The target is a C_GCAxxG_C_C family protein from Candidatus Fermentithermobacillaceae bacterium.

Target sequence: MTAMDNTDPIDDLLARAHEIRGKGFNCAETVLWALGEYWNMGVQVSYGTGLGGGVARLGETCGALTGAILALGARVGRTDPGDNEKKVLCYRLGQGVAREFREAMGTTQCKDIIGLVPAGEGIQARWTQAYRTGGCGKAIEVAIRAGIRAAGE

Starting minibinder: NNYFAQQKTVPALARAVFEFLKEEGKLKPEDVQDATEFLLVAGILKDEDENELRDLLRSFVANQ

Modelled complex:
């Protein structure tokens, strides 16, 4: 029973994730931390450091998504290269997370999520549009929820 | 040209970013982090200048 009244426990987790984000963690570290908290497991957020900025700031696959995939691996991954069952499970759960993320965000790529486009538009238009579509904040929330849903089946 | 990319110093960049965030009402600590990451991915902010930019933005926000 939570002492936080009728608030959705996932909403509380999302608020804490945004607080951690504000301390300076990147999207991958933040999502990995949040899912570690949700599943009450010790995670090393440092494993997510290099995935920030869309794979080492290259603007590729969003760190929120790859952070969720790392958290799933920490929860149900294998430690024996012969354990094909756990490998296939991680692939299936990861595919579900990625599919849900893509459906919600319209893309998996960091550059698209943050509104990075070639020159030609004013700064306010580019950034305003990214924020109005949710941007990194939405990506973090979507990835956390997708990770929880994937693991609940 | 990108207005942020035209700023010649980290303090000038931080001021420009802060005024943008203020105009958008995005002054939470996570908004500062999101803006910092955008600048890095866009190639406008050098990796070695990240902490200076973030600290300036945090200072500007705290003085609101």
């Amino acid at each position: 029973m939570t002492a936080m009244d009728n608030t959705d426990p996932i909403d509380d987790l999302l608020a804490r994730a945004h607080e951690i984000r504000g301390k300076g963690f990147n999207c991958a570290e933040t999502v990995l931390w949040a899912l570690g908290e949700y599943w009450n497991m010790g995670v090393q957020v440092s494993y997510g450091t290099g995935l920030g900025g869309g794979v080492a700031r290259l603007g590729e696959t969003c760190g929120a998504l790859t952070g969720a995939i790392l958290a799933l691996g920490a929860r149900v991954g294998r430690t024996d290269p012969g354990d094909n069952e756990k490998k296939v499970l991680c692939y299936r759960l990861g595919q579900g997370v990625a599919r849900e993320f893509r459906e919600a965000m319209g893309t998996t790529q960091c550059k698209d999520i943050i509104g990075l486009v070639p020159a030609g538009e004013g700064i306010q238009a580019r950034w305003t549009q990214a924020y109005r579509t949710g941007g990194c904040g939405k990506a973090i929330e979507v990835a956390i929820r997708a990770g929880i849903r994937a693991a609940g089946e | 040209n990108n207005y942020f990319a035209q700023q010649k110093t980290v303090p000038a960049l931080a001021r420009a970013v802060f005024e943008f965030l203020k105009e958008e009402g995005k002054l939470k600590p996570e908004d500062v982090q999101d803006a910092t990451e955008f600048l890095l991915v866009a190639g406008i902010l050098k990796d070695e200048d990240e902490n200076e930019l973030r600290d300036l933005l945090r200072s500007f926000v705290a003085n609101q």

None of these binders has been made or tested; all structures and binding effects are predictions.

The first candidate is K26W, in a binder loop where the lysine lies against the target's Y131. Its affinity is estimated to be higher than that of the starting design, so it becomes the parent, the design on which further swaps are made. The tryptophan keeps the Y131 contact, probably offering the tyrosine a broader, more rigid surface. Elsewhere, the binder's F38 picks up target Y131 and C136, and its V41 reaches C110.

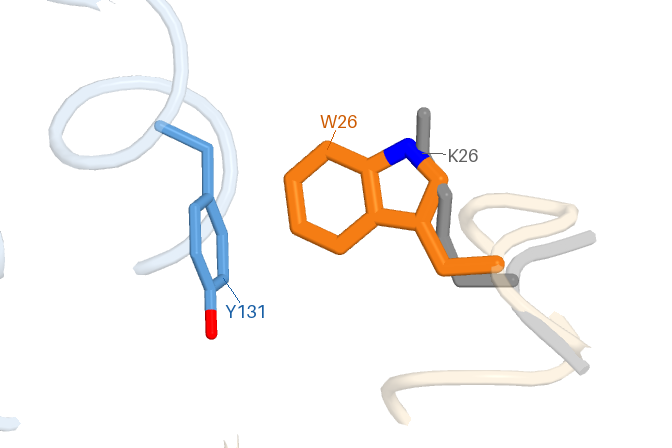
K26W beside target Y131, with the old side chain in gray, the new one in orange and the target in blue. Throughout, dashed lines are the polar contacts of just the one model drawn; the text follows the consensus of the predictions, so the two can differ.

Next come F38Y and V41F in the binder's second helix. F38 sits against target I114, W127, Y131 and C136, and V41 against G53, R57, C110 and I114. Predicted affinity after the pair is about unchanged, and the parent stays. The binder shifts, with Y38 touching I123 and W127 and hydrogen-bonding to the I123 backbone, while F41 trades C110 for L116. Hydrogen bonds come and go elsewhere, so gains and losses may cancel.

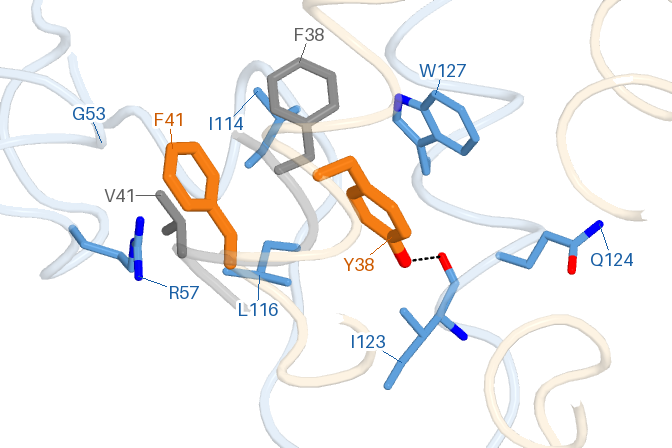
F38Y and V41F among target G53, R57, I114, L116, I123 and W127.

A16V, Q33R and L39S arrive together. The binder's Q33 rests on target R21 and G24 and hydrogen-bonds to the G24 backbone; its L39 only grazes W127, and A16 has no lasting contact. Computed affinity turns out far lower. The model cannot place this binder reliably, so there are no new contacts to read. An arginine beside target R21 could be repelled, or serine could weaken the binder's core, but no swap can be singled out.

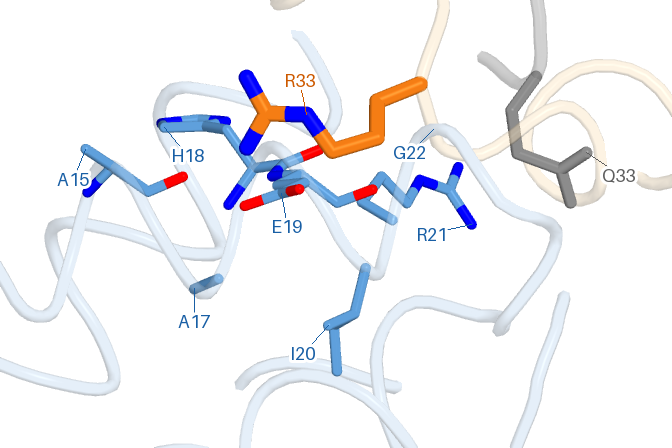
Q33R laid onto the parent's pose, near target H18, E19, R21 and G22.

Another candidate pairs V41F with L53F. The valine touches target G53, R57, C110 and I114, while L53, in the binder's third helix, makes no regular contact. Built from the K26W parent, this is predicted to be the stronger binder, and both swaps carry forward. In a shifted pose, F41 keeps the valine's partners and adds G59 and L116, while F53 stays off the target. Fuller coverage of that patch is a plausible reason, though F53 could contribute through the fold.

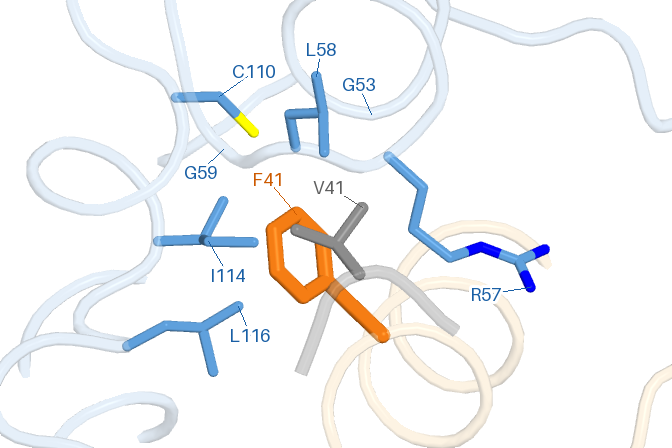
V41F with target G53, R57, G59, C110, I114 and L116.

On this parent, Y3A is combined with F38Y. The binder's Y3 makes a backbone hydrogen bond to target Q124, and F38 now lies on I123, Q124 and W127. The swaps are expected to leave the binder less able to bind. A3 just brushes Q124, while Y38 exchanges Q124 for I114 and L116 and bonds to the G115 backbone. Binder F4 also loses its backbone bond to Q124, so a looser hold there may outweigh the new bond.

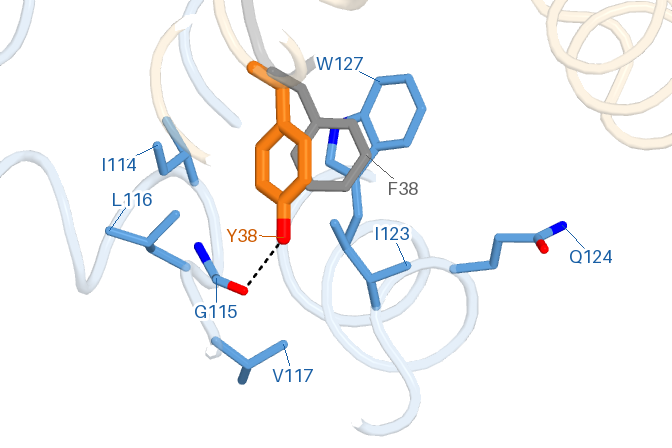
F38Y amid target I114, G115, L116, I123, Q124 and W127.

N1Q, P11E and L40G change residues with little direct contact: the binder's N1 skims target E121, G122 and Q124, P11 has no steady partner, and L40 lightly meets R57. Affinity is estimated to be far below the parent's. Neither Q1 nor E11 engages the target, and G40 remains marginal to R57. The contacts hardly explain so large a drop, although glycine could destabilize the second helix.

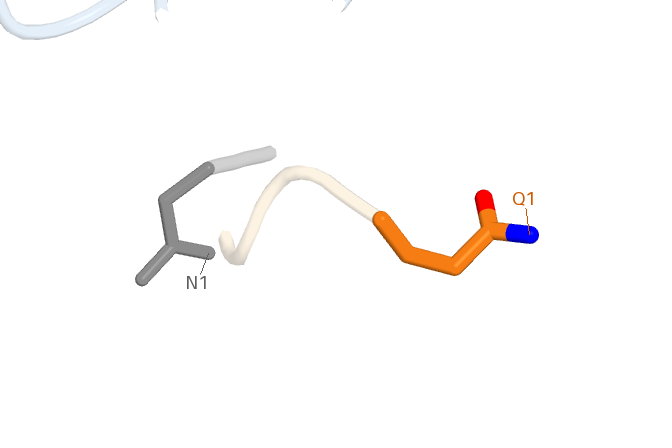
N1Q, with the old binder laid onto the new pose and no target residue close enough to draw.

P29Q and L40W both fall in the second helix, where the proline sits on target G22 and the leucine grazes R57. Modelled affinity after these swaps is sharply reduced. W40 makes fuller contact with R57, but Q29 nearly lets go of G22, and binder F4 loses its bond to Q124. Either the missing proline or the bulky indole might disturb how the helix sits.

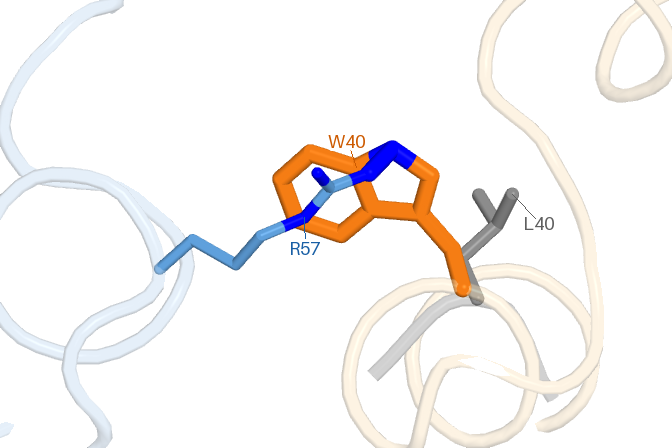
L40W next to target R57.

The next swaps are E30D and F38H, replacing a glutamate that touches target R21 and the ring that meets I123, Q124 and W127. Predicted affinity comes out lower. D30 keeps R21 and hydrogen-bonds to H18, while H38 bonds to W127 and contacts I114, L116, Y131 and C136. Burying a polar imidazole among these largely nonpolar residues may cost more than its bond returns, though the aspartate could share the blame.

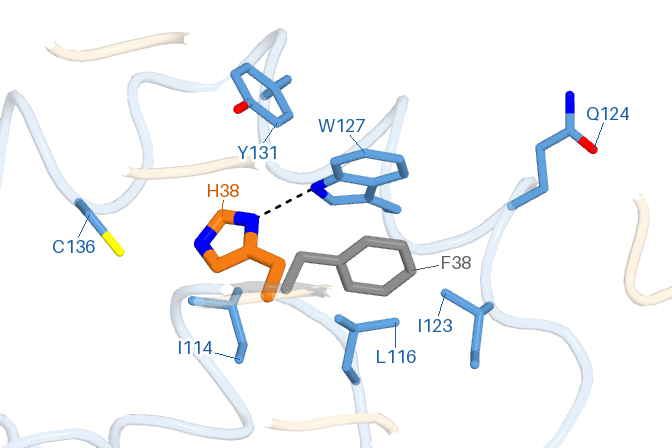
F38H with target I114, L116, W127, Y131 and C136.

F20V, E24I and E37N span two helices. In the first, the binder's F20 leans on target T128 and E24 forms a salt bridge with R132; in the second, E37 pairs with R21 and touches N26. The candidate is expected to be much less able to bind. V20 meets Q124 instead, I24 scarcely reaches T128, and N37 has no stable partner. Losing both salt bridges is the likely cost, perhaps compounded by losing the ring.

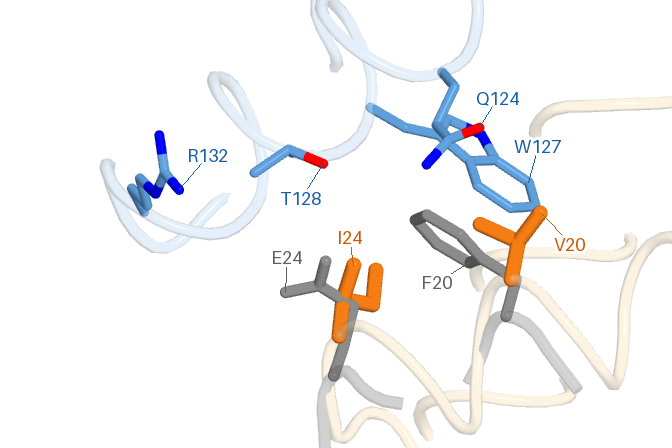
F20V and E24I facing target Q124, W127, T128 and R132.

L40V alone alters the binder leucine at the fringe of target R57. Its affinity is estimated to be lower than the parent's. Valine brushes R57 just as lightly, so the contacts offer no explanation. Its branched beta carbon suits a helix less well, which may matter right beside the binder's F41.

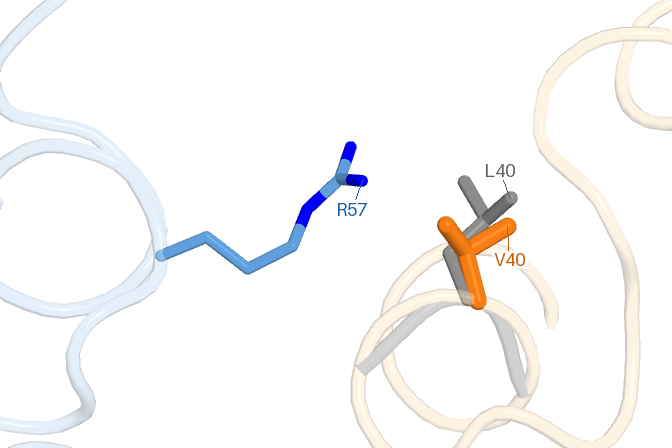
L40V beside target R57.

F38Y is now tried by itself, adding a hydroxyl to the ring that rests on target I123, Q124 and W127. Predicted affinity after the swap is reduced. Y38 leaves Q124 for I114 and L116, binder F20 moves from T128 to W127, and binder D34 loses a hydrogen bond to Y131. In this parent, the hydroxyl seems to force a rearrangement that it does not repay.

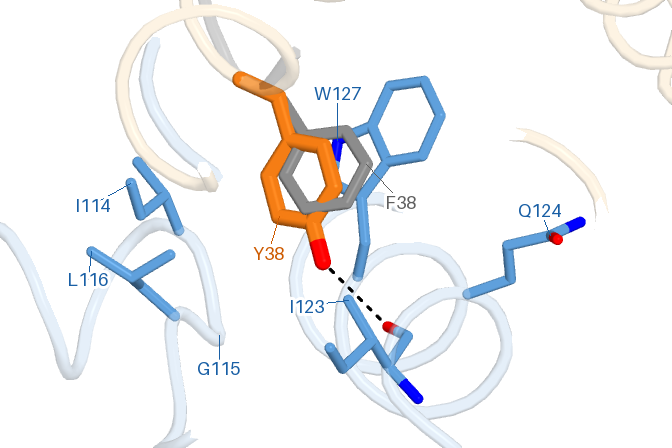
F38Y surrounded by target I114, G115, L116, I123, Q124 and W127.

E30Y, F38Q and F41W follow. The binder's E30 touches target R21, F38 lies on I123, Q124 and W127, and F41 covers G53, R57, G59, C110, I114 and L116. Computed affinity turns out far lower. Y30 adds H18, and Q38 hydrogen-bonds to W127. W41 bonds to the R57 backbone and reaches K111, but gives up G53, C110 and L116. The new bonds probably cannot replace the nonpolar fit of the two phenyl rings.

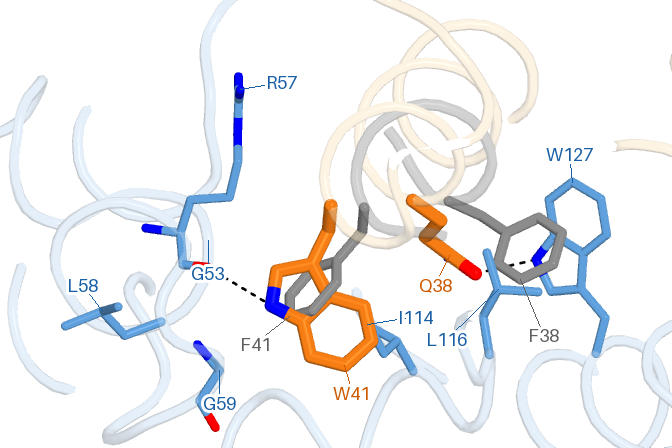
F38Q and F41W with target G53, R57, G59, I114, L116 and W127.

Q33T, F38Y and F41L run along the second helix. Q33 contacts target R21 and G24 and bonds to the G24 backbone, F38 meets I123, Q124 and W127, and F41 occupies the patch around R57 and I114. Set against its parent, this candidate is the stronger predicted binder, and it becomes the new parent.

T33 keeps both neighbors but bonds to the R21 backbone. Y38 spreads over I114, G115, L116, I123 and W127 and bonds to the G115 backbone, while L41 retains R57, G59, I114 and L116. Since F38Y alone is unfavorable, its companions matter. The smaller leucine may let the tyrosine settle, or threonine may supply a gain of its own. The G115 bond is unlikely to be the whole story, because it also forms in the Y3A, F38Y candidate.

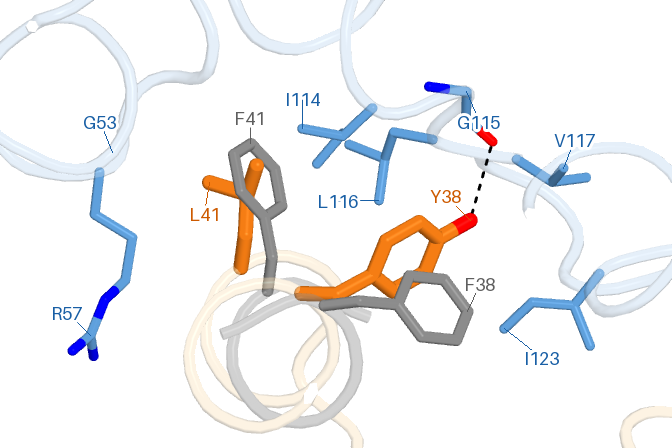
F38Y and F41L among target R57, I114, G115, L116 and I123.

N1K, E30Q and Y38D are made on that design. The binder's N1 skims target G120 and E121, E30 touches R21 and hydrogen-bonds to H18, and Y38 spans the patch from I114 to W127. These swaps are expected to leave it far less able to bind. K1 has no settled contact, Q30 only brushes R21 and G22, and D38 keeps W127 alone, with a hydrogen bond. A short, charged side chain in place of the ring is the likeliest cause.

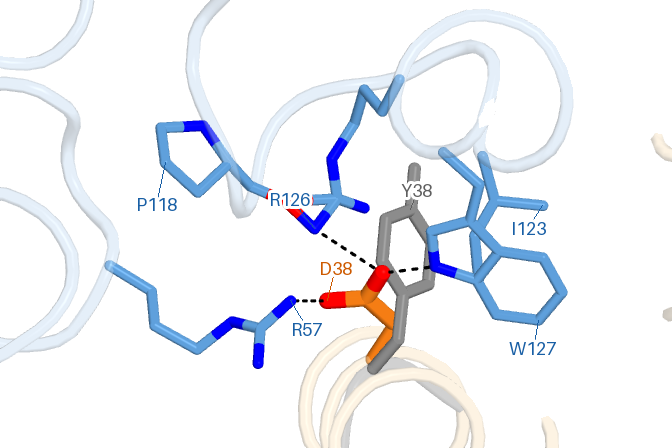
Y38D, with the old binder laid onto the new pose, near target R57, P118, I123, R126 and W127.

Another candidate combines N1P, W26T and R58N. The binder's N1 grazes target G120 and E121, W26 lies across T128 and Y131, and R58 hydrogen-bonds to the K23 backbone. Modelled affinity comes out lower. P1 behaves much as before, T26 bonds to Y131 but loses T128, and N58 no longer holds the target. Both the smaller surface at 26 and the shorter reach at 58 could contribute.

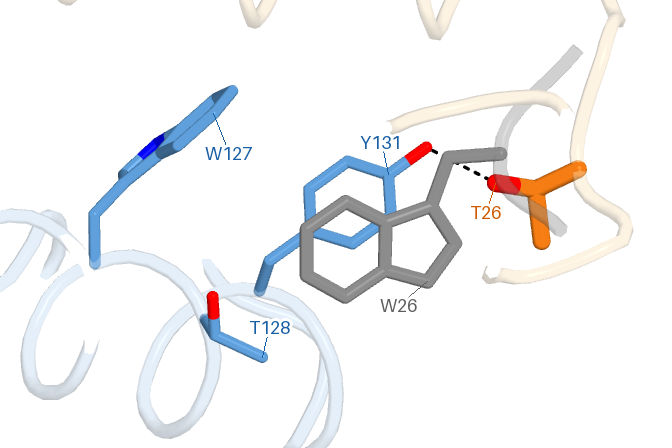
W26T with target W127, T128 and Y131.

L40Y puts an aromatic ring where the binder's leucine just reaches target R57. Its affinity is estimated to be far lower than the parent's. Y40 lies against R57 and makes a backbone hydrogen bond to it, but binder E24 loses its bond to T128, and E30 its bond to H18. Accommodating the ring may pull distant parts of the interface out of register.

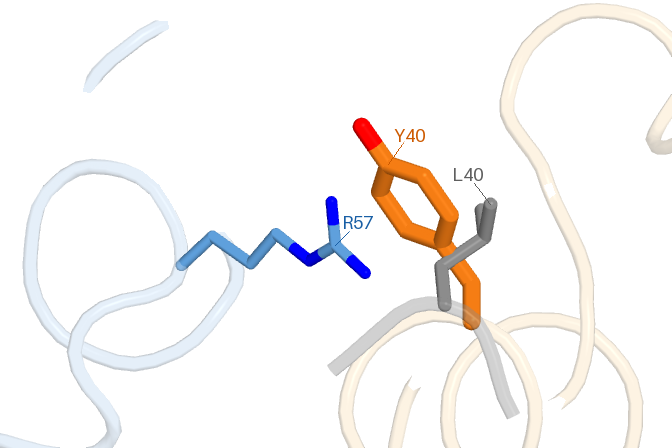
L40Y alongside target R57.

The best design overall is the Q33T, F38Y, F41L candidate. Relative to the start it carries K26W, Q33T, F38Y, V41L and L53F, and it is predicted to bind far better, with a confidently modelled interface.

Final sequence: NNYFAQQKTVPALARAVFEFLKEEGWLKPEDVTDATEYLLLAGILKDEDENEFRDLLRSFVANQ

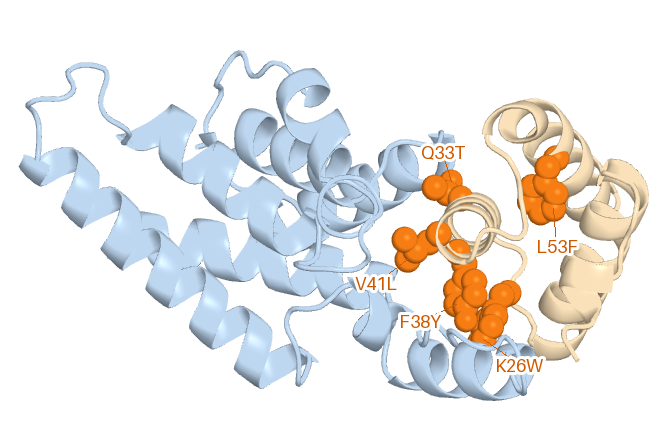
The final complex, with the target pale blue, the binder pale orange and side chains that differ from the start as orange spheres.

The predictions favor a binder whose second helix presents an aromatic ring at 38 to the target's I114, L116, I123 and W127, with leucine or phenylalanine at 41 against R57, G59 and I114. These choices depend on context: phenylalanine is preferred at 38 beside Q33 and F41, while tyrosine does well with T33 and L41. Tryptophan at binder position 26 suits target Y131, and the binder's F4 and F20 add rings around W127. F53 comes along, its own contribution unknown.

Around this center, the favored design keeps acidic side chains, with E24 facing target R132, D34 and E37 facing R21, D47 facing R57, and E30 bonding to H18. Its T33 and R58 hydrogen-bond to the target's backbone. The predictions argue against histidine, glutamine or aspartate at 38 and against removing the salt bridges, although these changes are seen only alongside other swaps. They also favor leaving leucine at 40: it hardly meets the target, yet every candidate that replaces it, with something smaller or larger, is predicted to bind more weakly.